Mutating a minibinder against a Cellulomonas discoidin domain

The binder covers two stretches of β-strand and their neighbouring loops on a discoidin domain-containing protein from Cellulomonas. This surface offers backbone groups for hydrogen bonding, flanked by aliphatic, aromatic and polar side chains.

The target, possibly one domain of the full protein: MGRLVDGDPATSWYTHTYNRPDYAGFKDAVGLAITLQAPATVTAITLDVNGSGGAVEVRSTDAANPTAGDVLASGALAPQTVLTLSQPTETQSIVLWFPSLAQTPDGQNRIEISNLSVS

The starting minibinder, 66 residues long: QLRLEQEPVEARDKLGQPVTLTFIFDGPVRRFPRLRVTLPDGTILTITSEPDPDDPDRVIPRVRVN

Folding the sequences together gives this model.
Amino acid sequence: MGRLVDGDPATSWYTHTYNRPDYAGFKDAVGLAITLQAPATVTAITLDVNGSGGAVEVRSTDAANPTAGDVLASGALAPQTVLTLSQPTETQSIVLWFPSLAQTPDGQNRIEISNLSVS
Amino acid sequence: QLRLEQEPVEARDKLGQPVTLTFIFDGPVRRFPRLRVTLPDGTILTITSEPDPDDPDRVIPRVRVN
């Protein structure tokens, strides 16, 4: 049987599953970078997450320098996570950095995201 | 310094302009689950993956603009 509501067998992006939320000591973090052709004004990031907890940080930077610059928003993950940047930011490149894993509803240590909105 | 594998996925927005999504993982991408991304201009991208026909341990990311 496929995934519930939409019947899709794979509905989200997710990390490996770890025995501990700190990546079991093997890694510091994972990330996702979004680079646009031209700068846009970014005010918020919204995530749909299967689970909760962990941590996410938002920076105006790129995949080559994923932890460069100031953290513009941060928080723990929730089923709908809204990260409002500390100020509207004109940028061409945004990085989401996940220094700690969330837990899925069944207790697995991983980050599982189905939707991401940059606005 | 942390060294992670990076998987860039290239897409186009509604006006045909390039957008790059780079996944920063703890190793080669072996599964690429579906992810929907909404950009500031309202473009919706759907990222999926398919098996690499030349390497059974890899997947090829695909992006569709809705």

The binder's second strand pairs with the target backbone at Gly31, Ala33, Thr35 and Gln37, while its third strand pairs with target Ser114, Leu116 and Val118. Its N-terminal segment lies against target Trp97 and Ala63. All structures and effects here come from a structural model, so they are plausible predictions that no experiment has verified. Each mutant is built on and compared with the reference, meaning the best design up to that point.

1. L2M with F25L is predicted to bind more tightly. In the binder's N-terminal loop, Met2 rests on target Trp97 just as leucine does. On the second strand, Phe25 only grazes target Trp13 and Val30, and Leu25 has no consistent partner. A flexible methionine may fit the indole better, or the smaller residue at 25 may ease the strand's fit, but the two effects cannot be separated. Both mutations are kept.

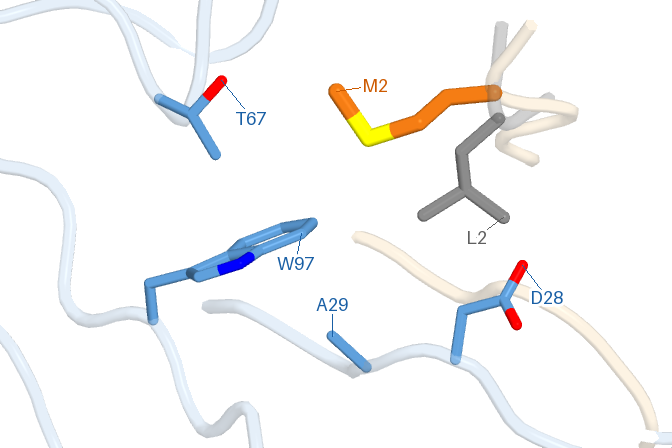
L2M, with the old side chain in gray, the new one in orange, and target Asp28, Ala29, Thr67 and Trp97 in blue. Dashes in these pictures mark polar contacts in a single prediction; a bond that most other predictions lack is treated as absent in the text.

2. L21R, F23R and V29L together are predicted to be severely damaging, and the reference stays. The model no longer places the binder reliably. In the reference, second-strand Leu21 sits against target Ile34 and Phe23 against target Trp13 and Leu32, while loop residue Val29 has no lasting contact. The likeliest cause is the cost of forcing two charged side chains onto a hydrophobic patch.

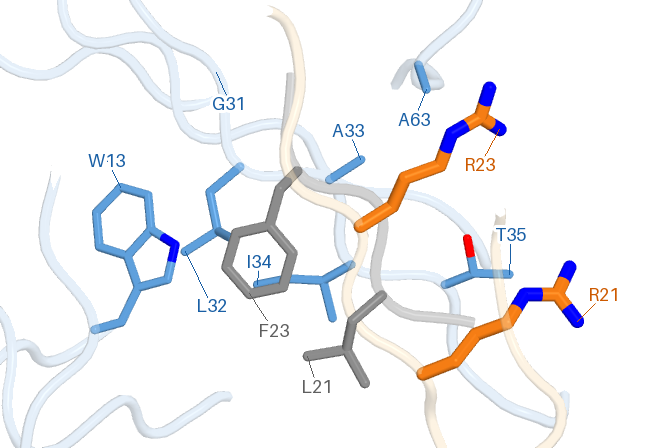
F23R and L21R with target residues including Trp13, Leu32 and Ile34.

3. R34P is predicted to boost binding and is carried forward. In the loop before the binder's third strand, Arg34 leans on target Thr11 and forms backbone hydrogen bonds with target Ser12 and Trp13. Pro34 merely brushes target Ile113 and Ser114, and as the binder moves, its Phe23 and Leu35 leave target Trp13. Lost contacts do not explain a gain, though proline may help by restricting the loop's conformation.

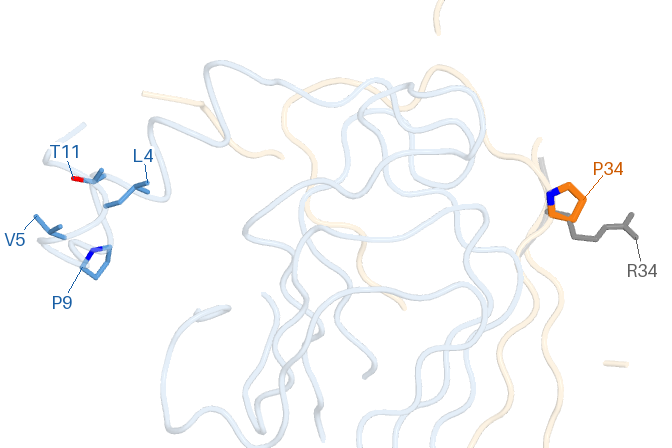
R34P with target Leu4, Val5, Pro9 and Thr11.

4. Q1R leaves computed binding essentially unchanged and is not kept. Neither side chain at the binder's N-terminus holds on to the target, which may be why the added charge matters so little. Binder Asp26 gains a contact with target Lys27, to no evident benefit.

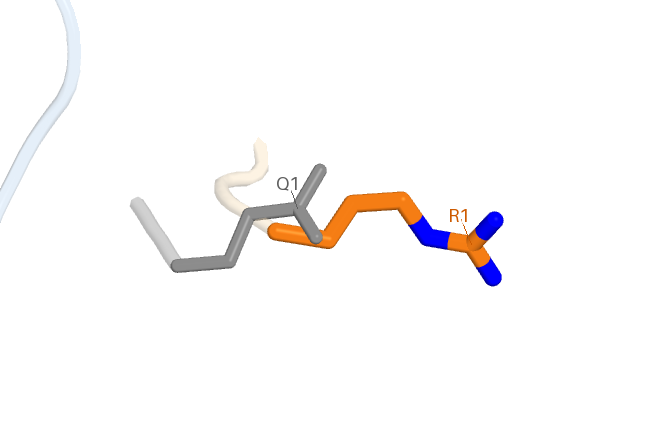
Q1R, with the old binder superposed on the new pose and no target residue near enough to draw.

5. T38N is predicted to be tolerated, without gain, so threonine stays. On the binder's third strand, both residues pair with the backbone of target Leu116 and Val118 and lie against Ser117. Asn38 adds hydrogen bonds to target Asn115, Ser117 and the Leu116 backbone, while binder Pro40 loses target Leu36. The new bonds may do little more than replace those to water, or the lost packing may offset them.

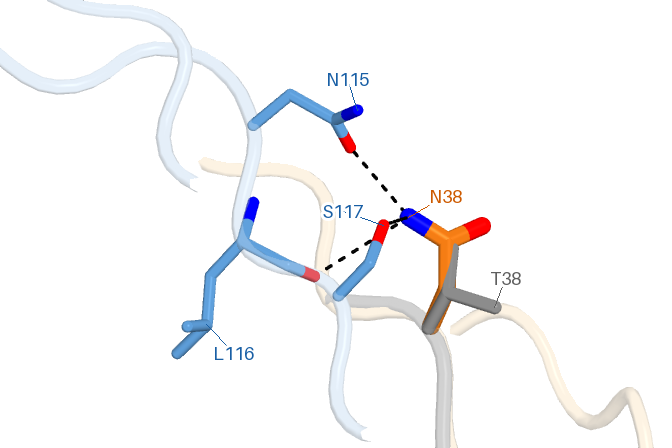
T38N with target Asn115, Leu116 and Ser117.

6. With M2E the modelled interaction is about as strong as before, and Met2 is retained. In the current reference this binder residue no longer has a stable contact with target Trp97 or anything nearby, and glutamate finds none either. A position this loosely engaged can presumably leave a charge in solvent.

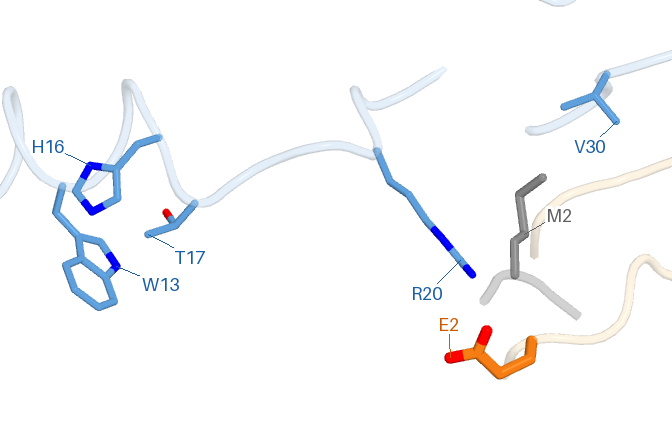
M2E with target Trp13, His16, Thr17, Arg20 and Val30.

7. With Q6F, V29E and F32V, computed binding goes down sharply, and all three are dropped. Gln6, on the binder's first strand, touches target Ala63 and hydrogen-bonds to its backbone. A phenyl ring cannot make that bond, and Phe6 loses the contact altogether. In the binder loop, Glu29 skims target Tyr14 and Thr15 where valine has no partner, and position 32 stays disengaged. The pose changes, bringing binder Asp26 against target Lys27. The lost hydrogen bond is the obvious suspect, although the loop mutations may contribute.

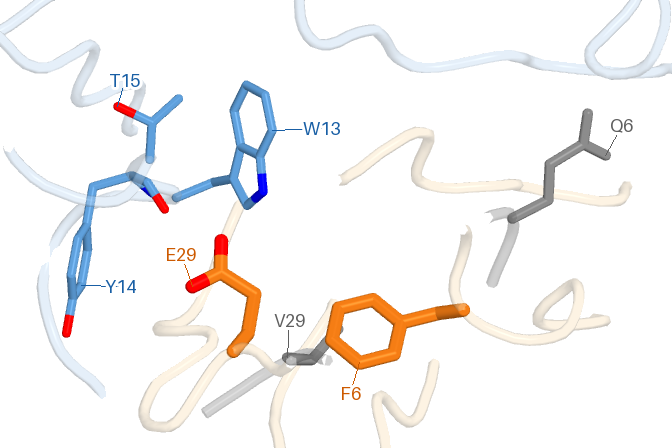
V29E and Q6F with target Trp13, Tyr14 and Thr15, the old binder overlaid on the new pose.

8. L35Q is predicted to bind far more weakly, so leucine stays. At the start of the binder's third strand, Leu35 nestles against target Ile113, Ser114 and Asn115. Gln35 makes only a backbone hydrogen bond with Ser114, and the binder shifts so that its Pro34 meets target Leu32. The site appears to need nonpolar bulk, which a polar amide supplies poorly.

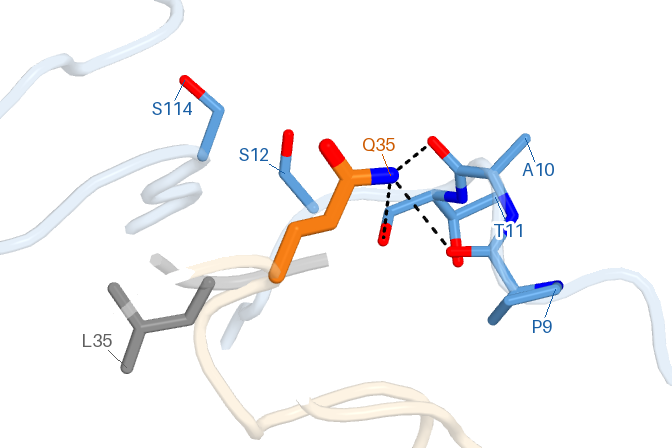
L35Q with target Pro9 to Ser12 and Ser114, the old binder overlaid on the new pose.

9. E5R is predicted to be advantageous and joins the reference. Neither glutamate nor arginine at this first-strand binder position makes a persistent contact with the target, so direct interactions offer no explanation. The binder does move, and the charge reversal may act through its own fold or through longer-range electrostatics.

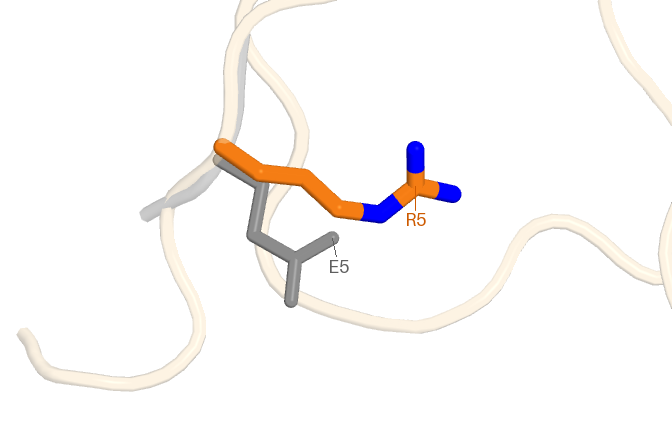
E5R, with no target residue close enough to show.

10. R30I with F32N is predicted to diminish binding, and neither is kept. Both lie in the loop between the binder's second and third strands. Ile30 settles on target Val30, replacing arginine's glancing contact with target Arg3. Phe32, which in this reference rests on target Trp13, becomes an asparagine that only just reaches target Ile111, Glu112 and Ile113. The binder repositions and its Leu39 gains target Leu36. Losing the aromatic contact may outweigh the new aliphatic ones.

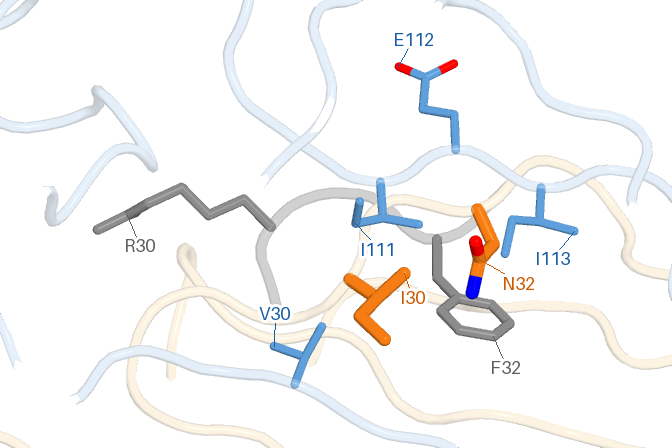
F32N and R30I with target Val30, Ile111, Glu112 and Ile113, the old binder superposed on the new pose.

11. M2D, I24S and P34D make the modelled interaction much weaker and are discarded. No dependable pose emerges. In the reference, binder Ile24 pairs with the backbone of target Gly31 and fits among Gly31, Ala63, Pro66 and Trp97, a largely nonpolar site that serine would probably underfill. Binder Pro34 now touches target Thr11 and shares a backbone hydrogen bond with Ser12, so its replacement could matter too. Met2 has no regular contact to lose.

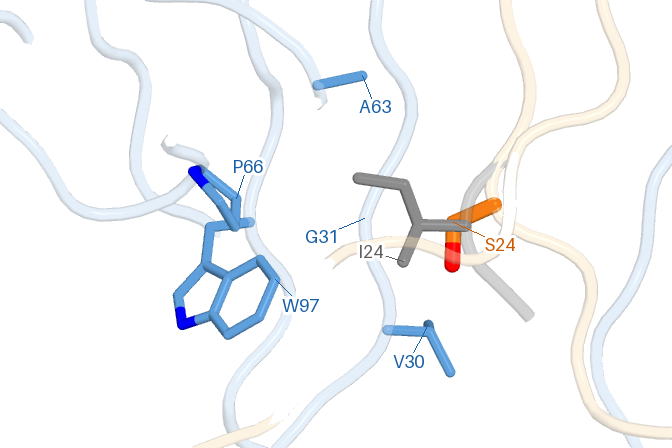
I24S with target Val30, Gly31, Ala63, Pro66 and Trp97.

12. F23V is predicted to weaken binding greatly, and the reference stands. Binder Phe23 lies against target Trp13 and Leu32, whereas with valine the model cannot settle on a pose. Valine is hydrophobic and well suited to strands, so the inference is that this position also needs the reach or flat face of the ring.

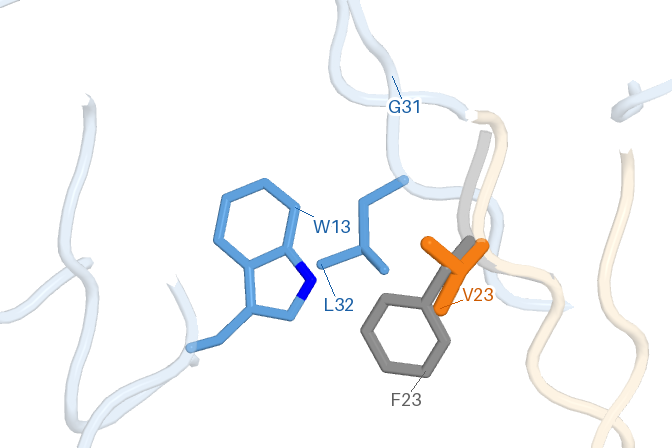
F23V with target Trp13, Gly31 and Leu32.

13. P18L makes no appreciable difference to computed binding and is not adopted. Early in the binder's second strand, both residues pair with the backbone of target Gln37. Leucine trades proline's packing on Gln37 for a further hydrogen bond from its own backbone, while the pose shifts and binder Pro40 leaves target Leu36. These changes may roughly cancel.

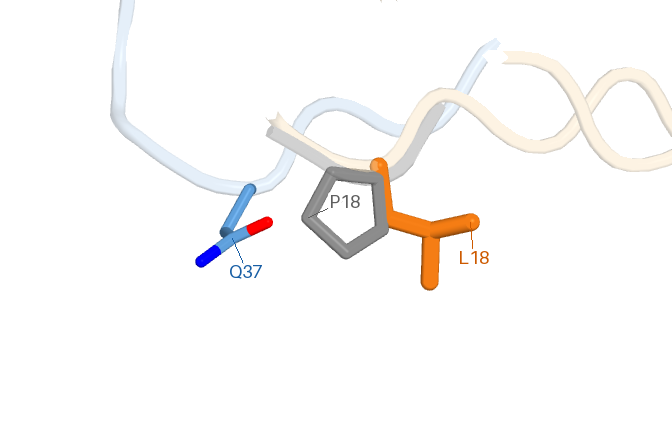
P18L with target Gln37.

14. P18Q with L21Y is predicted to be highly damaging, and both are dropped. The mutant has no reliable placement, whereas the reference sets binder Pro18 against target Gln37 and Leu21 against target Ile34. Since position 18 accepts leucine, suspicion falls on Tyr21, whose larger, hydroxyl-bearing ring may not fit this aliphatic surface. Glutamine at 18 is not tested alone, however.

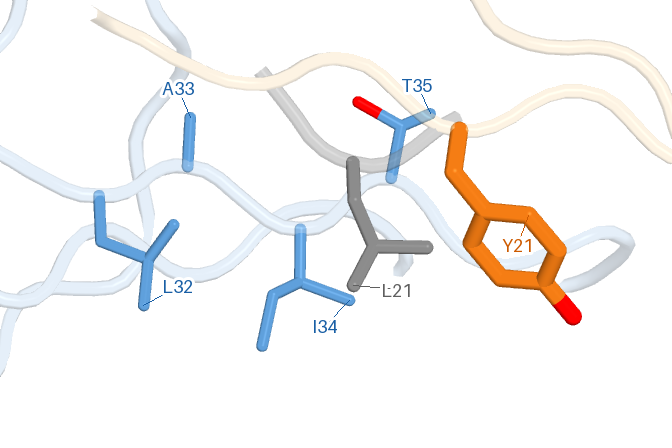
L21Y with target Leu32, Ala33, Ile34 and Thr35.

15. T20I with R36M is predicted to be neutral, leaving the reference as it is. Binder position 20 keeps its backbone pairing with target Thr35, and position 36 with target Ser114 and Leu116, although methionine gives up arginine's contact with target Asn115. Both strand positions seem to work mainly through the main chain.

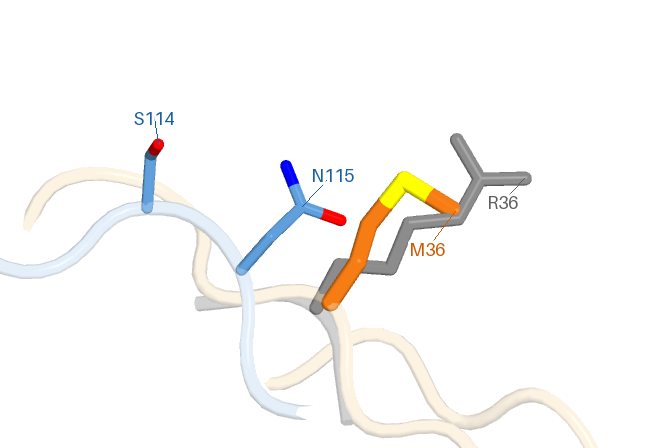
R36M with target Ser114 and Asn115.

16. With Q1R, D13T and V63A, computed binding goes up, and all three are kept. Unlike aspartate, Thr13 on the binder's first strand rests on target Gln37. In the shifted pose, binder Val19 also meets Gln37 and Asp41 hydrogen-bonds to it, while Pro18 loses both its packing and its backbone bond there. Binder positions 1 and 63, the latter on the fifth strand, have no stable target contact before or after. The rearrangement suggests a role for D13T, particularly as Q1R alone is predicted to be neutral in mutant 4, but no mutant isolates it.

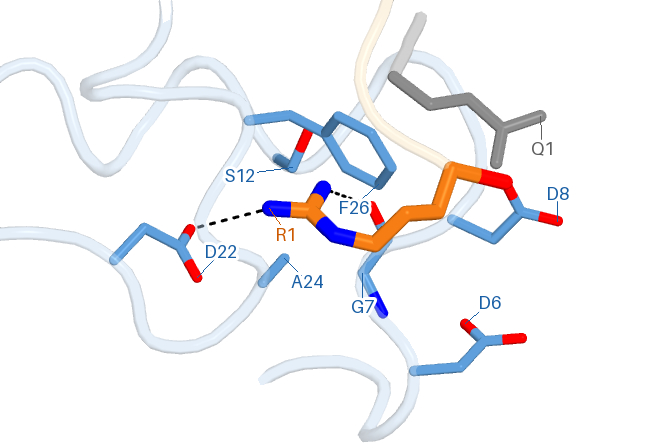
Q1R with target residues including Asp6, Asp8, Asp22 and Phe26.

17. R36K is predicted to bind about as tightly as the reference, which keeps its arginine. Lysine preserves the third strand's backbone bonds to target Ser114 and Leu116 and the contact with target Asn115, as one might expect of another long, positively charged side chain.

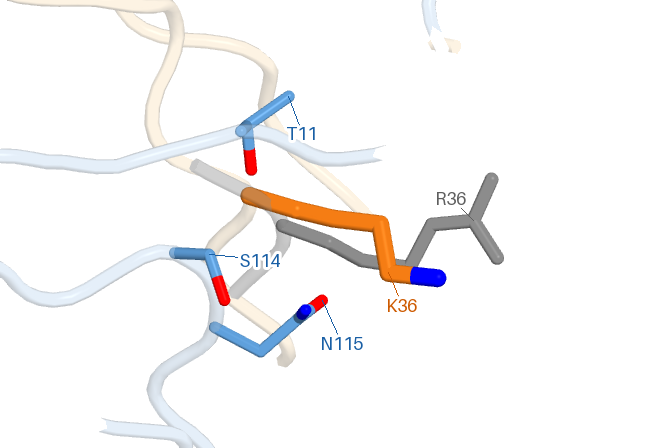
R36K with target Thr11, Ser114 and Asn115.

18. With R36Q and L39I the modelled interaction gets far weaker, and neither is retained. On the binder's third strand, Gln36 keeps the backbone pairing but loses target Asn115. Ile39 presses on target Leu36, where leucine only lightly touches Ile34, Leu36 and Val118. The binder moves, so that its Thr13, Val19 and Asp41 release target Gln37 and Pro18 returns to it. Mutant 15 loses the Asn115 contact at no predicted cost, so β-branching at 39 may be what disturbs the pose, though Gln36 cannot be excluded.

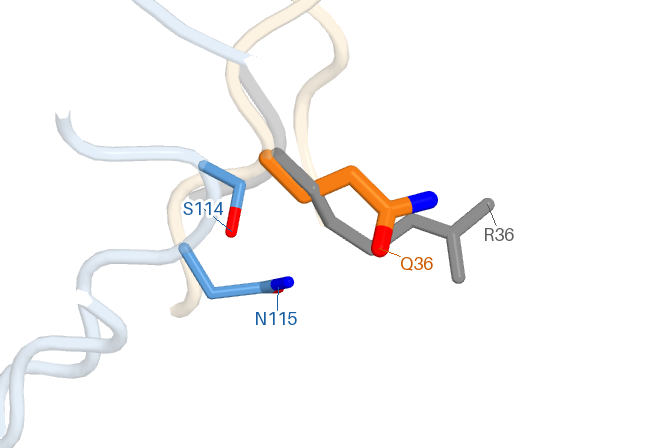
R36Q with target Ser114 and Asn115, the old binder overlaid on the new pose.

The best design is mutant 16, which carries Q1R, L2M, E5R, D13T, F25L, R34P and V63A. It is predicted to bind far more tightly than the starting binder, and its interface is modelled with confidence.

Its sequence: RMRLRQEPVEARTKLGQPVTLTFILDGPVRRFPPLRVTLPDGTILTITSEPDPDDPDRVIPRARVN

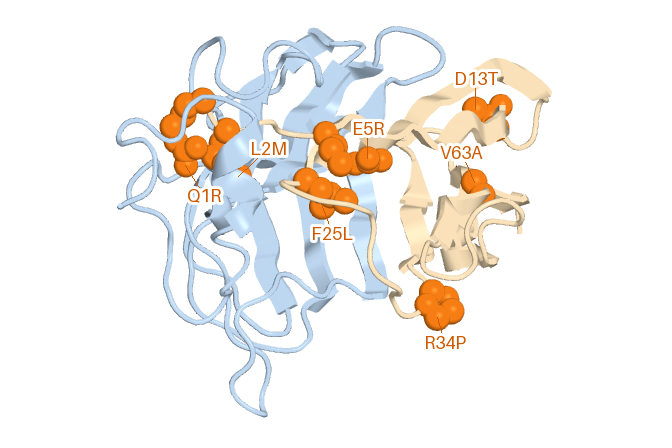
The final complex, with the target in pale blue, the binder in pale orange and side chains that differ from the start as orange spheres.

The predictions favor a binder that pairs with both target strands. Binder residues 20, 22 and 24 bond to the backbone of target Thr35, Ala33 and Gly31, and residues 36 and 38 to target Ser114, Leu116 and Val118. Side-chain identity looks fairly free at binder positions 18, 20 and 38, and lysine or methionine can stand in at 36. Extra hydrogen bonds at 38 bring no predicted gain.

The modelled packing around these strands is more selective. The clearest preferences are for a large aromatic at binder position 23, against target Leu32, and for leucine at 35, against target Ile113 to Asn115. Combined mutations suggest, less firmly, keeping binder Leu21, Phe32 and Leu39, Ile24 against target Ala63 and Trp97, and Gln6 for its bond to the Ala63 backbone. The best model also has proline at 34 and arginine at 5, whose benefits appear indirect, and gathers binder Thr13, Gln17, Val19 and Asp41 around target Gln37. What the predictions disfavor is shrinking the ring at 23, making 35 polar and, probably, putting charged or polar side chains at 21, 23 or 24.